The binder covered a patch on its target, a JAB domain-containing protein from Actinomycetota, where an exposed strand edge lies beside helices bearing aromatic, aliphatic and acidic side chains. The 68-residue minibinder paired its second strand with that edge and laid its first helix alongside.

Target sequence: MLAGSTCRPTSGTRTTSKSQWNARSGGDMNLTISQAIRDELHQHAADEAPNECCGVIVFKDGTAERYVRGTNKLASPYRYELEIDPEVWFLEDDGYDLAVFHSHPETEPRPSKTDRELAGLWSGKPFLIYGLALRELRAWKIARDEVEEIELLD

Starting binder: QEIVVELVFPSTSDPRLRAIFRAAKDLVEENGYRIIESSARLAGGDGADFYLNIEAVLASEAEAEEEQ

In silico complex, binder last:
């Protein structure tokens, strides 16, 4: 039948959000992160251990361009609350995509129950978690009760 | 004298966040303050807790760092 014949659900309001991970292809998404940026992530996690560290990874077209260190306001080995320069956050308005990053000093780089509860604030953004003890980085999409792993490329 | 302006939002997805934040910064400067730091904070809890904070000090106290 007609391609595109169905309009988006009409609400009289157009979505004006730009530069967001809409996650239309979350499970199909591949993210590319160079060794240099992986080294920065490791170093941040090592610097802050035994506490979790956190920050934001800035992507353009699926490739990581920059890591910006945030501050974990909780200073906790088990949880994080990210504080960061607001202008980094606003890069999404300028055509960049953001992923939230945090470390697990001792445990596997998988979302904990607490991580999944916190992820609701930025639904649709990828979550990258670094297991410091294991030296393993993994990426996740967390939406509501769904957790899917994203493939990381070098 | 130092002030902290804290803006609280229920979501990181509101398209007006950038405009509101920048308007708040403009207002702070129009009232004679110089901004020394700003931050965004994501905090857990019931409901969405997204904070945009502006820390500022009276420009007369900010030494000679003014664009002059």
């Amino acid at each position: 039948m007609l391609a595109g014949s169905t309009c988006r659900p009409t609400s009289g309001t157009r979505t004006t959000s730009k530069s967001q991970w809409n996650a239309r292809s979350g499970g199909d998404m591949n993210l590319t992160i160079s060794q240099a940026i992986r080294d920065e992530l490791h170093q941040h996690a090592a610097d802050e251990a035994p506490n979790e560290c956190c920050g934001v990874i800035v992507f353009k077209d699926g490739t990581a361009e920059r890591y910006v260190r945030g501050t974990n306001k909780l200073a906790s080995p088990y949880r994080y609350e990210l504080e960061i320069d607001p202008e980094v956050w606003f890069l999404e308005d300028d055509g960049y995509d953001l992923a939230v990053f945090h470390s697990h000093p001792e445990t596997e780089p998988r979302p904990s129950k607490t991580d999944r509860e916190l992820a609701g604030l930025w639904s649709g953004k990828p979550f990258l978690i670094y297991g410091l003890a294991l030296r393993e980085l993994r990426a996740w999409k967390i939406a509501r009760d769904e957790v899917e792993e994203i493939e990381l490329l070098d | 004298q130092e002030i902290v302006v804290e803006l609280v939002f229920p979501s990181t997805s509101d398209p007006r966040l950038r405009a509101i934040f920048r308007a708040a910064k403009d207002l702070v400067e129009e009232n004679g303050y110089r901004i020394i730091e700003s931050s965004a904070r994501l905090a857990g809890g019931d409901g969405a807790d997204f904070y945009l904070n502006i820390e500022a000090v009276l420009a007369s106290e900010a030494e000679a760092e003014e664009e002059q």

All structures here were computed, and each outcome came from comparing predicted interfaces, with nothing measured. Residues belong to the binder unless identified as the target's.

## Mutant 1: Glu2

Changing glutamate 2 to arginine was predicted to be tolerated, without benefit. Neither side chain made steady contact with the target from the first strand, and the starting design stayed.

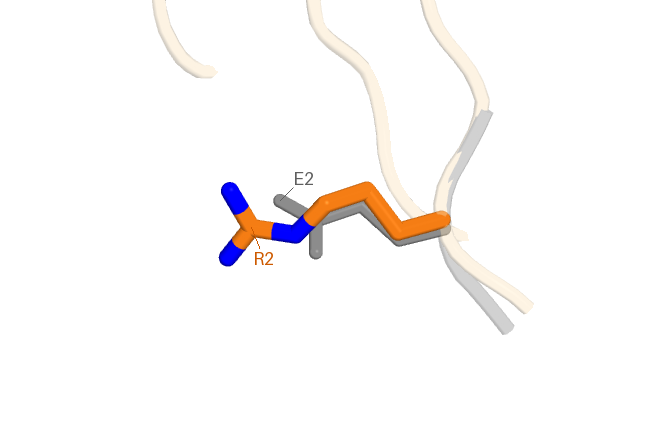
Glutamate 2 (gray, overlaid on the new pose) to arginine (orange), with no target residue (blue in other close-ups) near enough to draw. Dashes in these pictures mark polar contacts in a single prediction; the text follows the consensus of the predictions, so the two can differ.

## Mutant 2: Pro10

Proline 10 to glutamate left predicted affinity about the same. This loop proline had no lasting partner, and glutamate only grazed target Leu121.

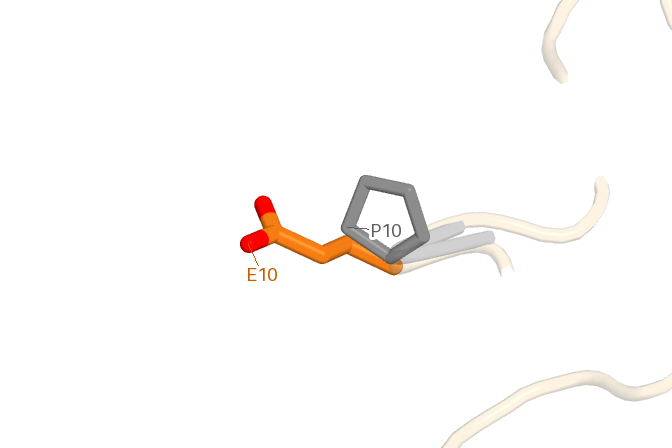
Proline 10 to glutamate, with no target residue near enough to draw.

## Mutant 3: Ala43

The predicted effect of alanine 43 to isoleucine was neutral. Both residues rested against target Glu81 from the second strand, so the extra bulk found no new partner.

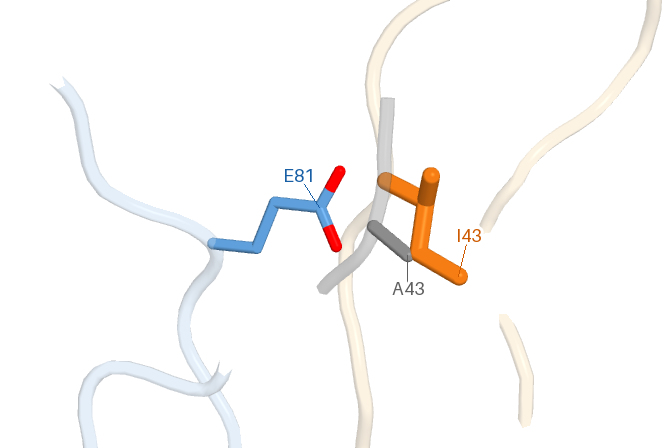
Alanine 43 to isoleucine, beside target Glu81.

## Mutant 4: Leu42

Leucine 42 to arginine was predicted to be severely damaging. From the second strand, leucine had made a backbone hydrogen bond with target Leu82 and nestled against target Trp89, Leu121 and Trp122. With arginine, the binder could not be placed reliably, probably because a charge suited this hydrophobic pocket poorly.

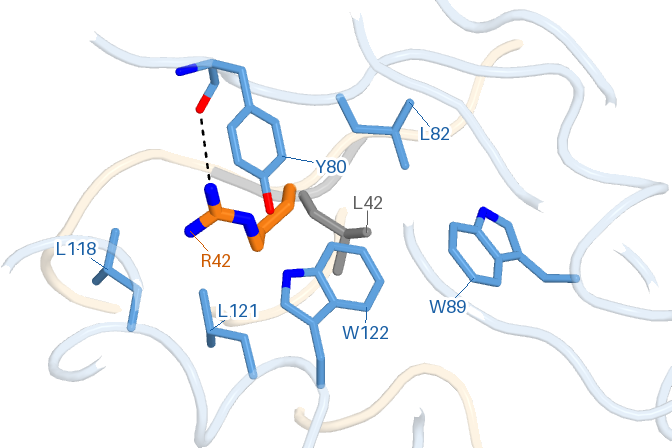
Leucine 42 to arginine, among target Leu82, Trp89, Leu121 and Trp122.

## Mutant 5: Leu52

Shortening leucine 52 to valine made little difference to predicted binding. This third-strand position traded target Phe90 for target Pro86, apparently an even exchange of nonpolar contacts.

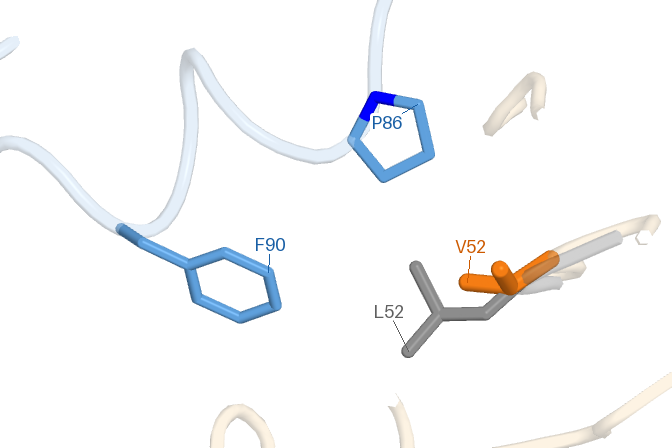
Leucine 52 to valine, with target Pro86 and Phe90.

## Mutant 6: Ala19 and Arg22

Alanine 19 to aspartate and arginine 22 to tyrosine together increased predicted affinity. Both sat in the first helix, where position 19 had no steady target contact before or after. Arg22 had formed a salt bridge with target Glu87; tyrosine hydrogen-bonded to that glutamate and also leaned on target Phe90.

A ring bearing a hydroxyl plausibly suited this mixed surface, although the pairing left neither mutation with sole credit. Both were carried forward in the best design so far.

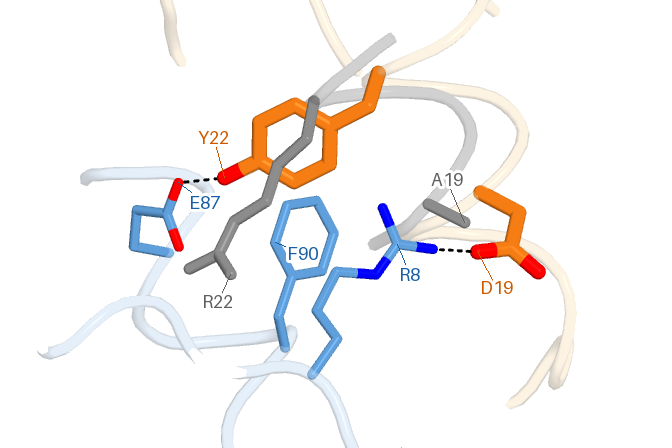
Arginine 22 to tyrosine and alanine 19 to aspartate, with target Arg8, Glu87 and Phe90.

## Mutant 7: Glu2

On this new background, glutamate 2 to arginine was expected neither to help nor to hurt. The binder shifted, but position 2 still had no steady partner, and the mutation was set aside.

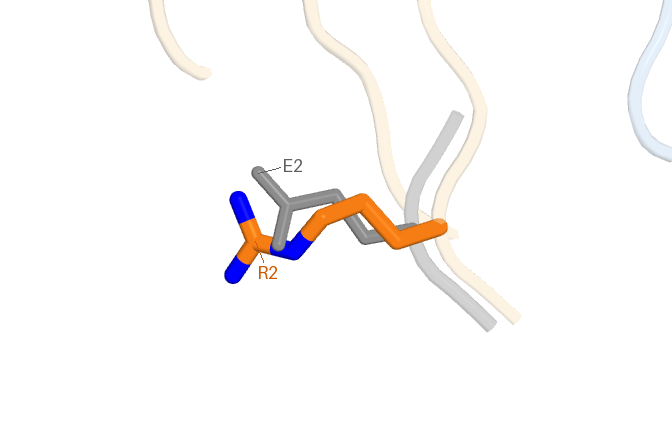
Glutamate 2 to arginine, overlaid, with no target residue in drawing range.

## Mutant 8: Ala40

Predicted binding was far weaker after changing alanine 40 to arginine. Alanine had paired its backbone with target Ile84 and tucked against target Pro86. The mutant had no dependable binding arrangement, suggesting that the paired strands left too little room for a long, charged side chain.

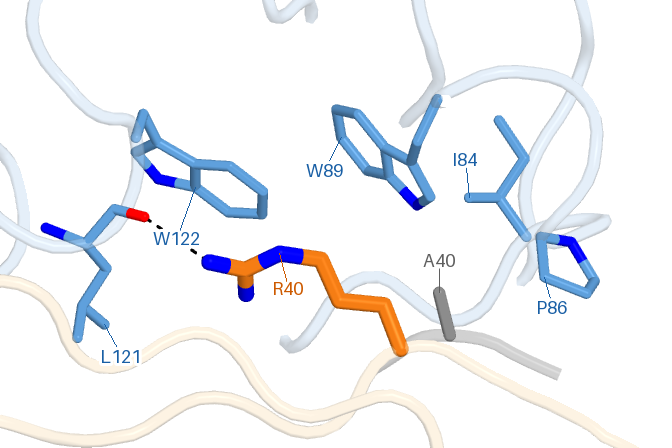
Alanine 40 to arginine, near target Ile84, Pro86 and Trp89.

## Mutant 9: Ala48

Alanine 48 to lysine was predicted to be tolerated. This loop position switched its contact from target Leu121 to target Leu118. Ser11 and Ser13 gained hydrogen bonds to target Ser123, as did the Gly44 backbone to target Glu81, yet these brought no overall advantage, and alanine stayed.

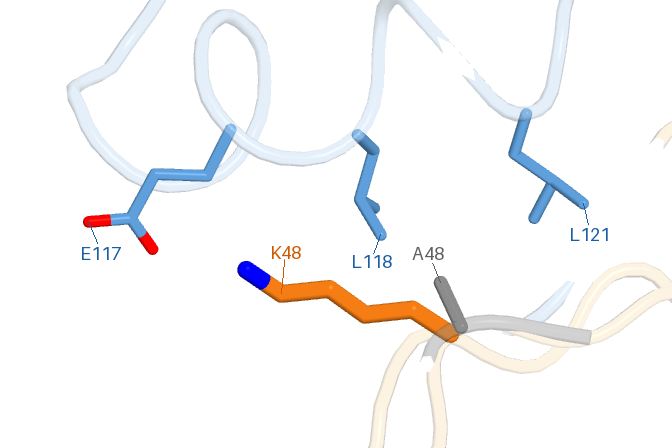
Alanine 48 to lysine, with target Glu117, Leu118 and Leu121.

## Mutant 10: Leu17

Leucine 17 to tyrosine had a negative predicted effect. Leucine, in the first helix, had only brushed target Phe90. Tyrosine lay against target Trp89 and Phe90 and hydrogen-bonded to that tryptophan's backbone, but the binder moved and Leu52 lost target Phe90. Accommodating the ring may have cost more than its contacts returned.

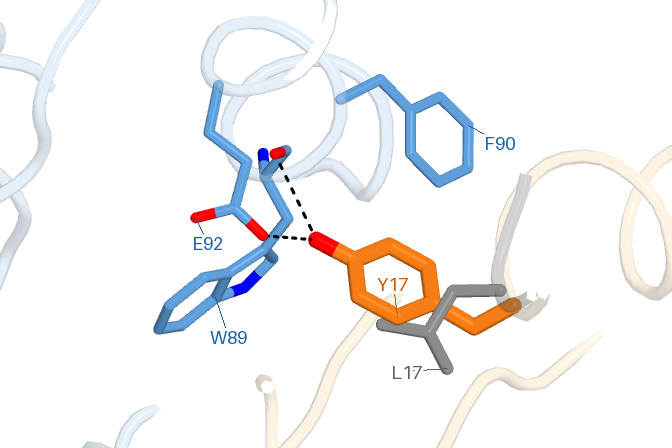
Leucine 17 to tyrosine, overlaid, with target Trp89, Phe90 and Glu92.

## Mutant 11: Asp19

Predicted affinity held steady with aspartate 19 to glutamine. The binder shifted, but neither residue engaged the target consistently, suggesting that the negative charge here mattered little. Aspartate was retained.

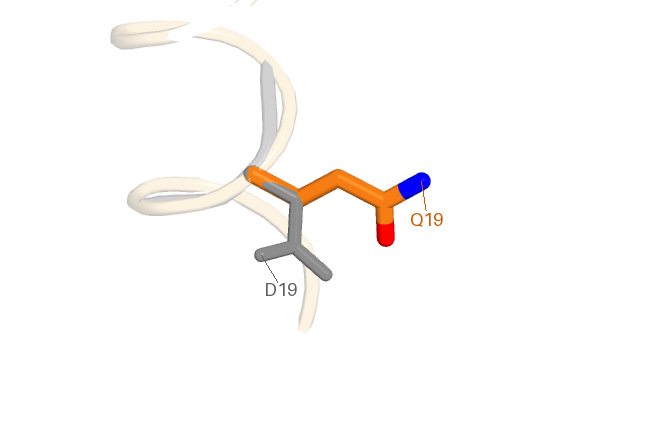
Aspartate 19 to glutamine, overlaid, with no target residue close enough to show.

## Mutant 12: Leu52

Leucine 52 to valine was again predicted to be neutral. Valine once more exchanged target Phe90 for target Pro86. The binder resettled, with Ser13 hydrogen-bonding to target Glu92 and Leu17 meeting target Phe90, but the best design so far kept its leucine.

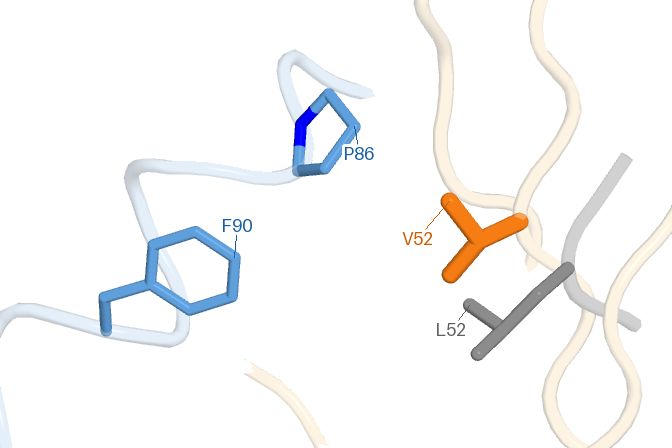
Leucine 52 to valine, beside target Pro86 and Phe90.

## Mutant 13: Arg18

Arginine 18 to histidine was expected to hurt. Despite lying near the like-charged target Arg8, this first-helix arginine had formed salt bridges with target Asp93 and Asp94. Histidine preserved the contact with target Phe90 but lost both bridges, probably because it is shorter and mostly uncharged. The binder also shifted, and Leu52 came away from target Phe90.

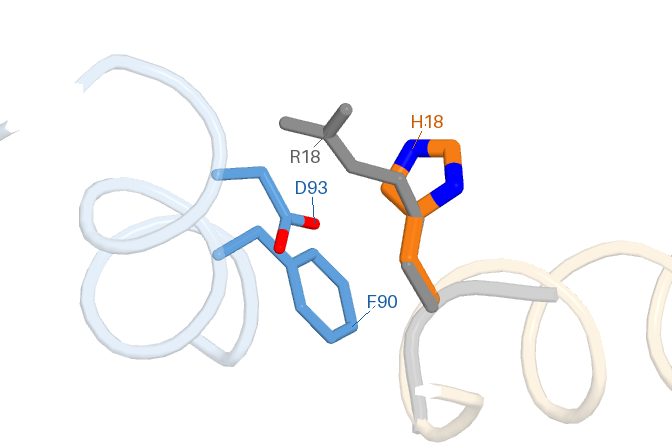
Arginine 18 to histidine, overlaid, with target Phe90 and Asp93.

## Mutant 14: Asp49

Aspartate 49 to arginine was predicted to be highly advantageous and became part of the best design so far. Both residues merely skimmed target Leu121 from the third strand. Elsewhere, Leu42 gained contact with target Val100 and Ala48 with target Leu118, while Ser39 lost a hydrogen bond to target Glu83.

Tighter packing nearby or a better charge match with this acidic surface may have contributed, but the residue's own contacts did not explain so large a gain.

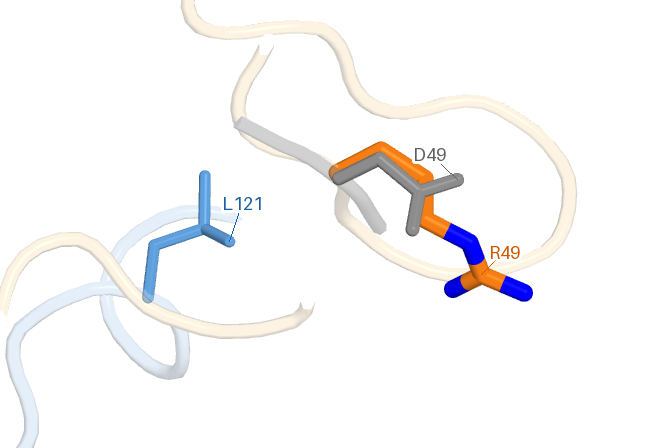
Aspartate 49 to arginine, near target Leu121.

## Mutant 15: Glu2

With Arg49 in place, glutamate 2 to arginine strengthened predicted binding and was carried forward. Position 2 still made no steady contact, so the contacts offered no explanation. Having been neutral twice, the mutation appeared to depend on its background.

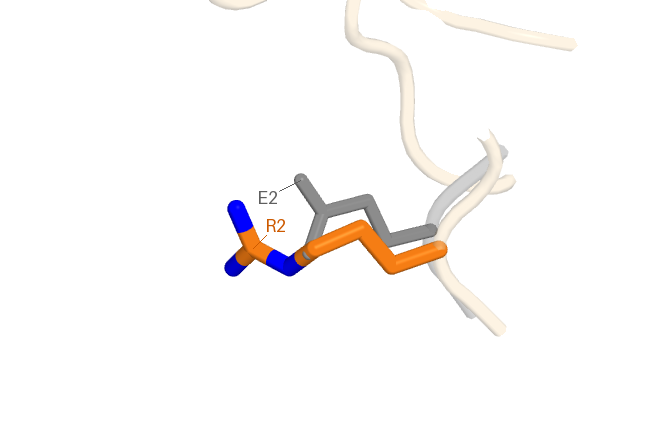
Glutamate 2 to arginine, with no target residue within drawing distance.

## Mutant 16: Leu17

Leucine 17 to phenylalanine sharply decreased predicted affinity. Leucine by now rested on target Phe90, and the ring reached target Trp89 as well. However, Arg18 lost its salt bridge to target Asp94, Ser13 lost its hydrogen bond to target Lys125, and Ser11 touched target Leu121 without bonding to its backbone any longer. As with tyrosine, a ring here seemed to unsettle other contacts.

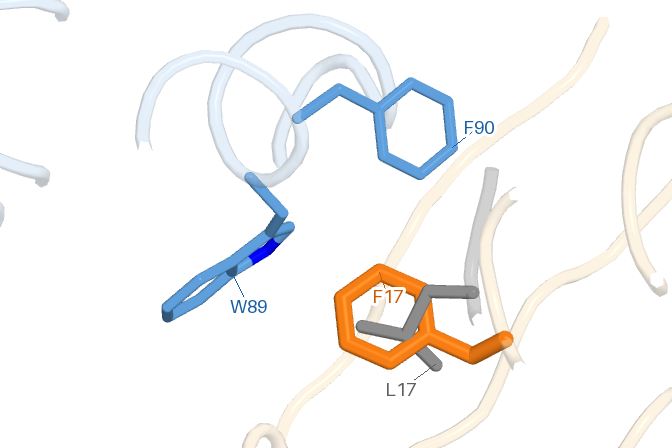
Leucine 17 to phenylalanine, against target Trp89 and Phe90.

## Mutant 17: Leu42

For leucine 42 to glutamate, the predicted effect was strongly negative. Glutamate kept the backbone pairing with target Leu82, added a hydrogen bond to that backbone and still touched target Leu121 and Trp122. It gave up leucine's packing against target Leu82, Trp89 and Val100.

The binder moved, breaking the bonds from Ser11, Ser13 and Arg18 to target Leu121, Lys125 and Asp93, respectively. The pocket appeared to disfavor either charge.

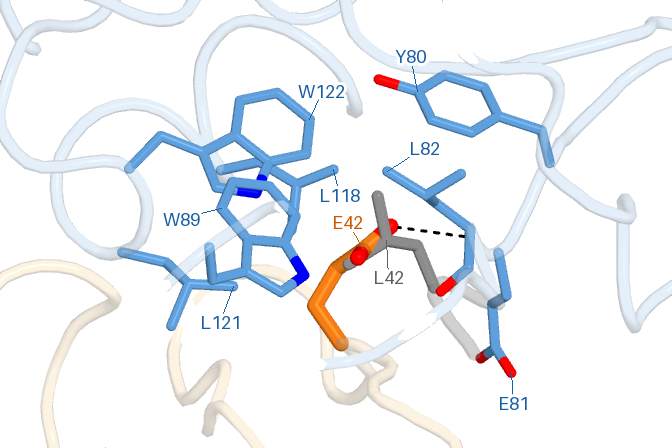
Leucine 42 to glutamate, among target Leu82, Trp89, Leu121 and Trp122.

## Mutant 18: Pro15 and Leu42

Combining proline 15 to arginine with leucine 42 to tryptophan made predicted binding much weaker. The loop proline had scarcely reached target Asp93, whereas arginine hydrogen-bonded to the backbone of target Thr15. Tryptophan kept most of leucine's pocket contacts but lost target Val100 and the backbone pairing with target Leu82.

Ser11 and Thr12 lost hydrogen bonds to target Leu121, and Ser13 to target Lys125. New contacts from Thr12 to target Ser123, and from Ser39 and Arg41 to target Glu83, did not compensate. Tryptophan may have been too bulky, but neither mutation was tested alone.

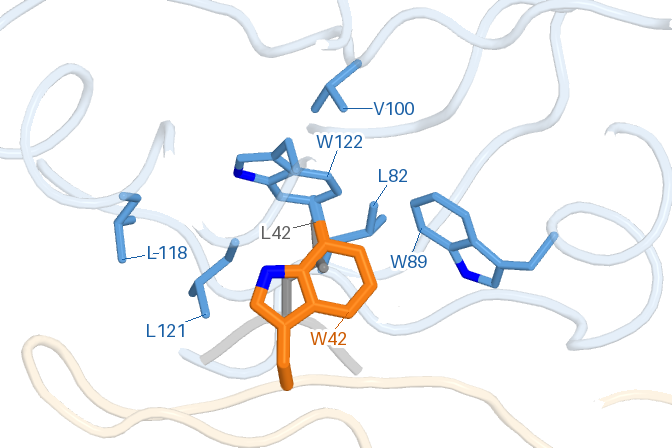
Leucine 42 to tryptophan, among target Leu82, Trp89, Val100, Leu121 and Trp122.

## The best design and what the target favored

Mutant 15 was the best overall, with far stronger predicted binding than the start. It carried glutamate 2 to arginine, alanine 19 to aspartate, arginine 22 to tyrosine and aspartate 49 to arginine, and its interface was modelled with confidence.

Final binder: QRIVVELVFPSTSDPRLRDIFYAAKDLVEENGYRIIESSARLAGGDGARFYLNIEAVLASEAEAEEEQ

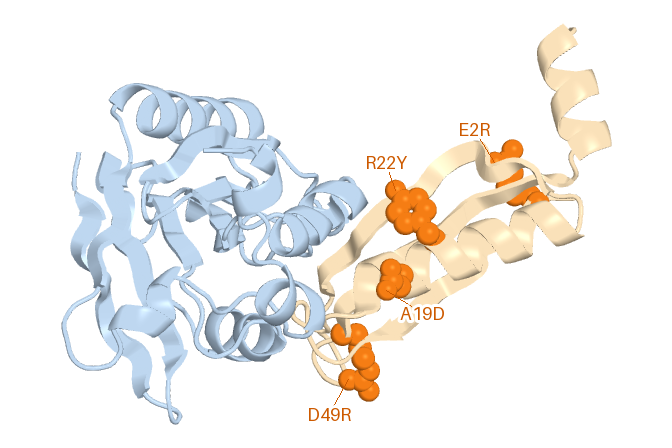
The final complex, with the target pale blue, the binder pale orange and the mutated side chains as orange spheres.

The predictions favored a binder strand paired with target Leu82 and Ile84, carrying a small residue at position 40 and a medium-sized hydrophobic one, leucine, at 42. Around target Pro86, Trp89 and Phe90, the best design packed Leu17, Phe21, Phe50 and Leu52. Its Arg18 supplied a long, positive side chain for target Asp93 and Asp94, while Tyr22 reached both target Glu87 and Phe90.

Outside the main contacts, arginine was favored at 49 and, on that background, at 2. Positions 10, 19, 43, 48 and 52 tolerated the single substitutions tried. The predictions argued against a charge at 42 (and possibly extra bulk there), arginine at 40, aromatic rings at 17, and giving up the salt bridges at 18.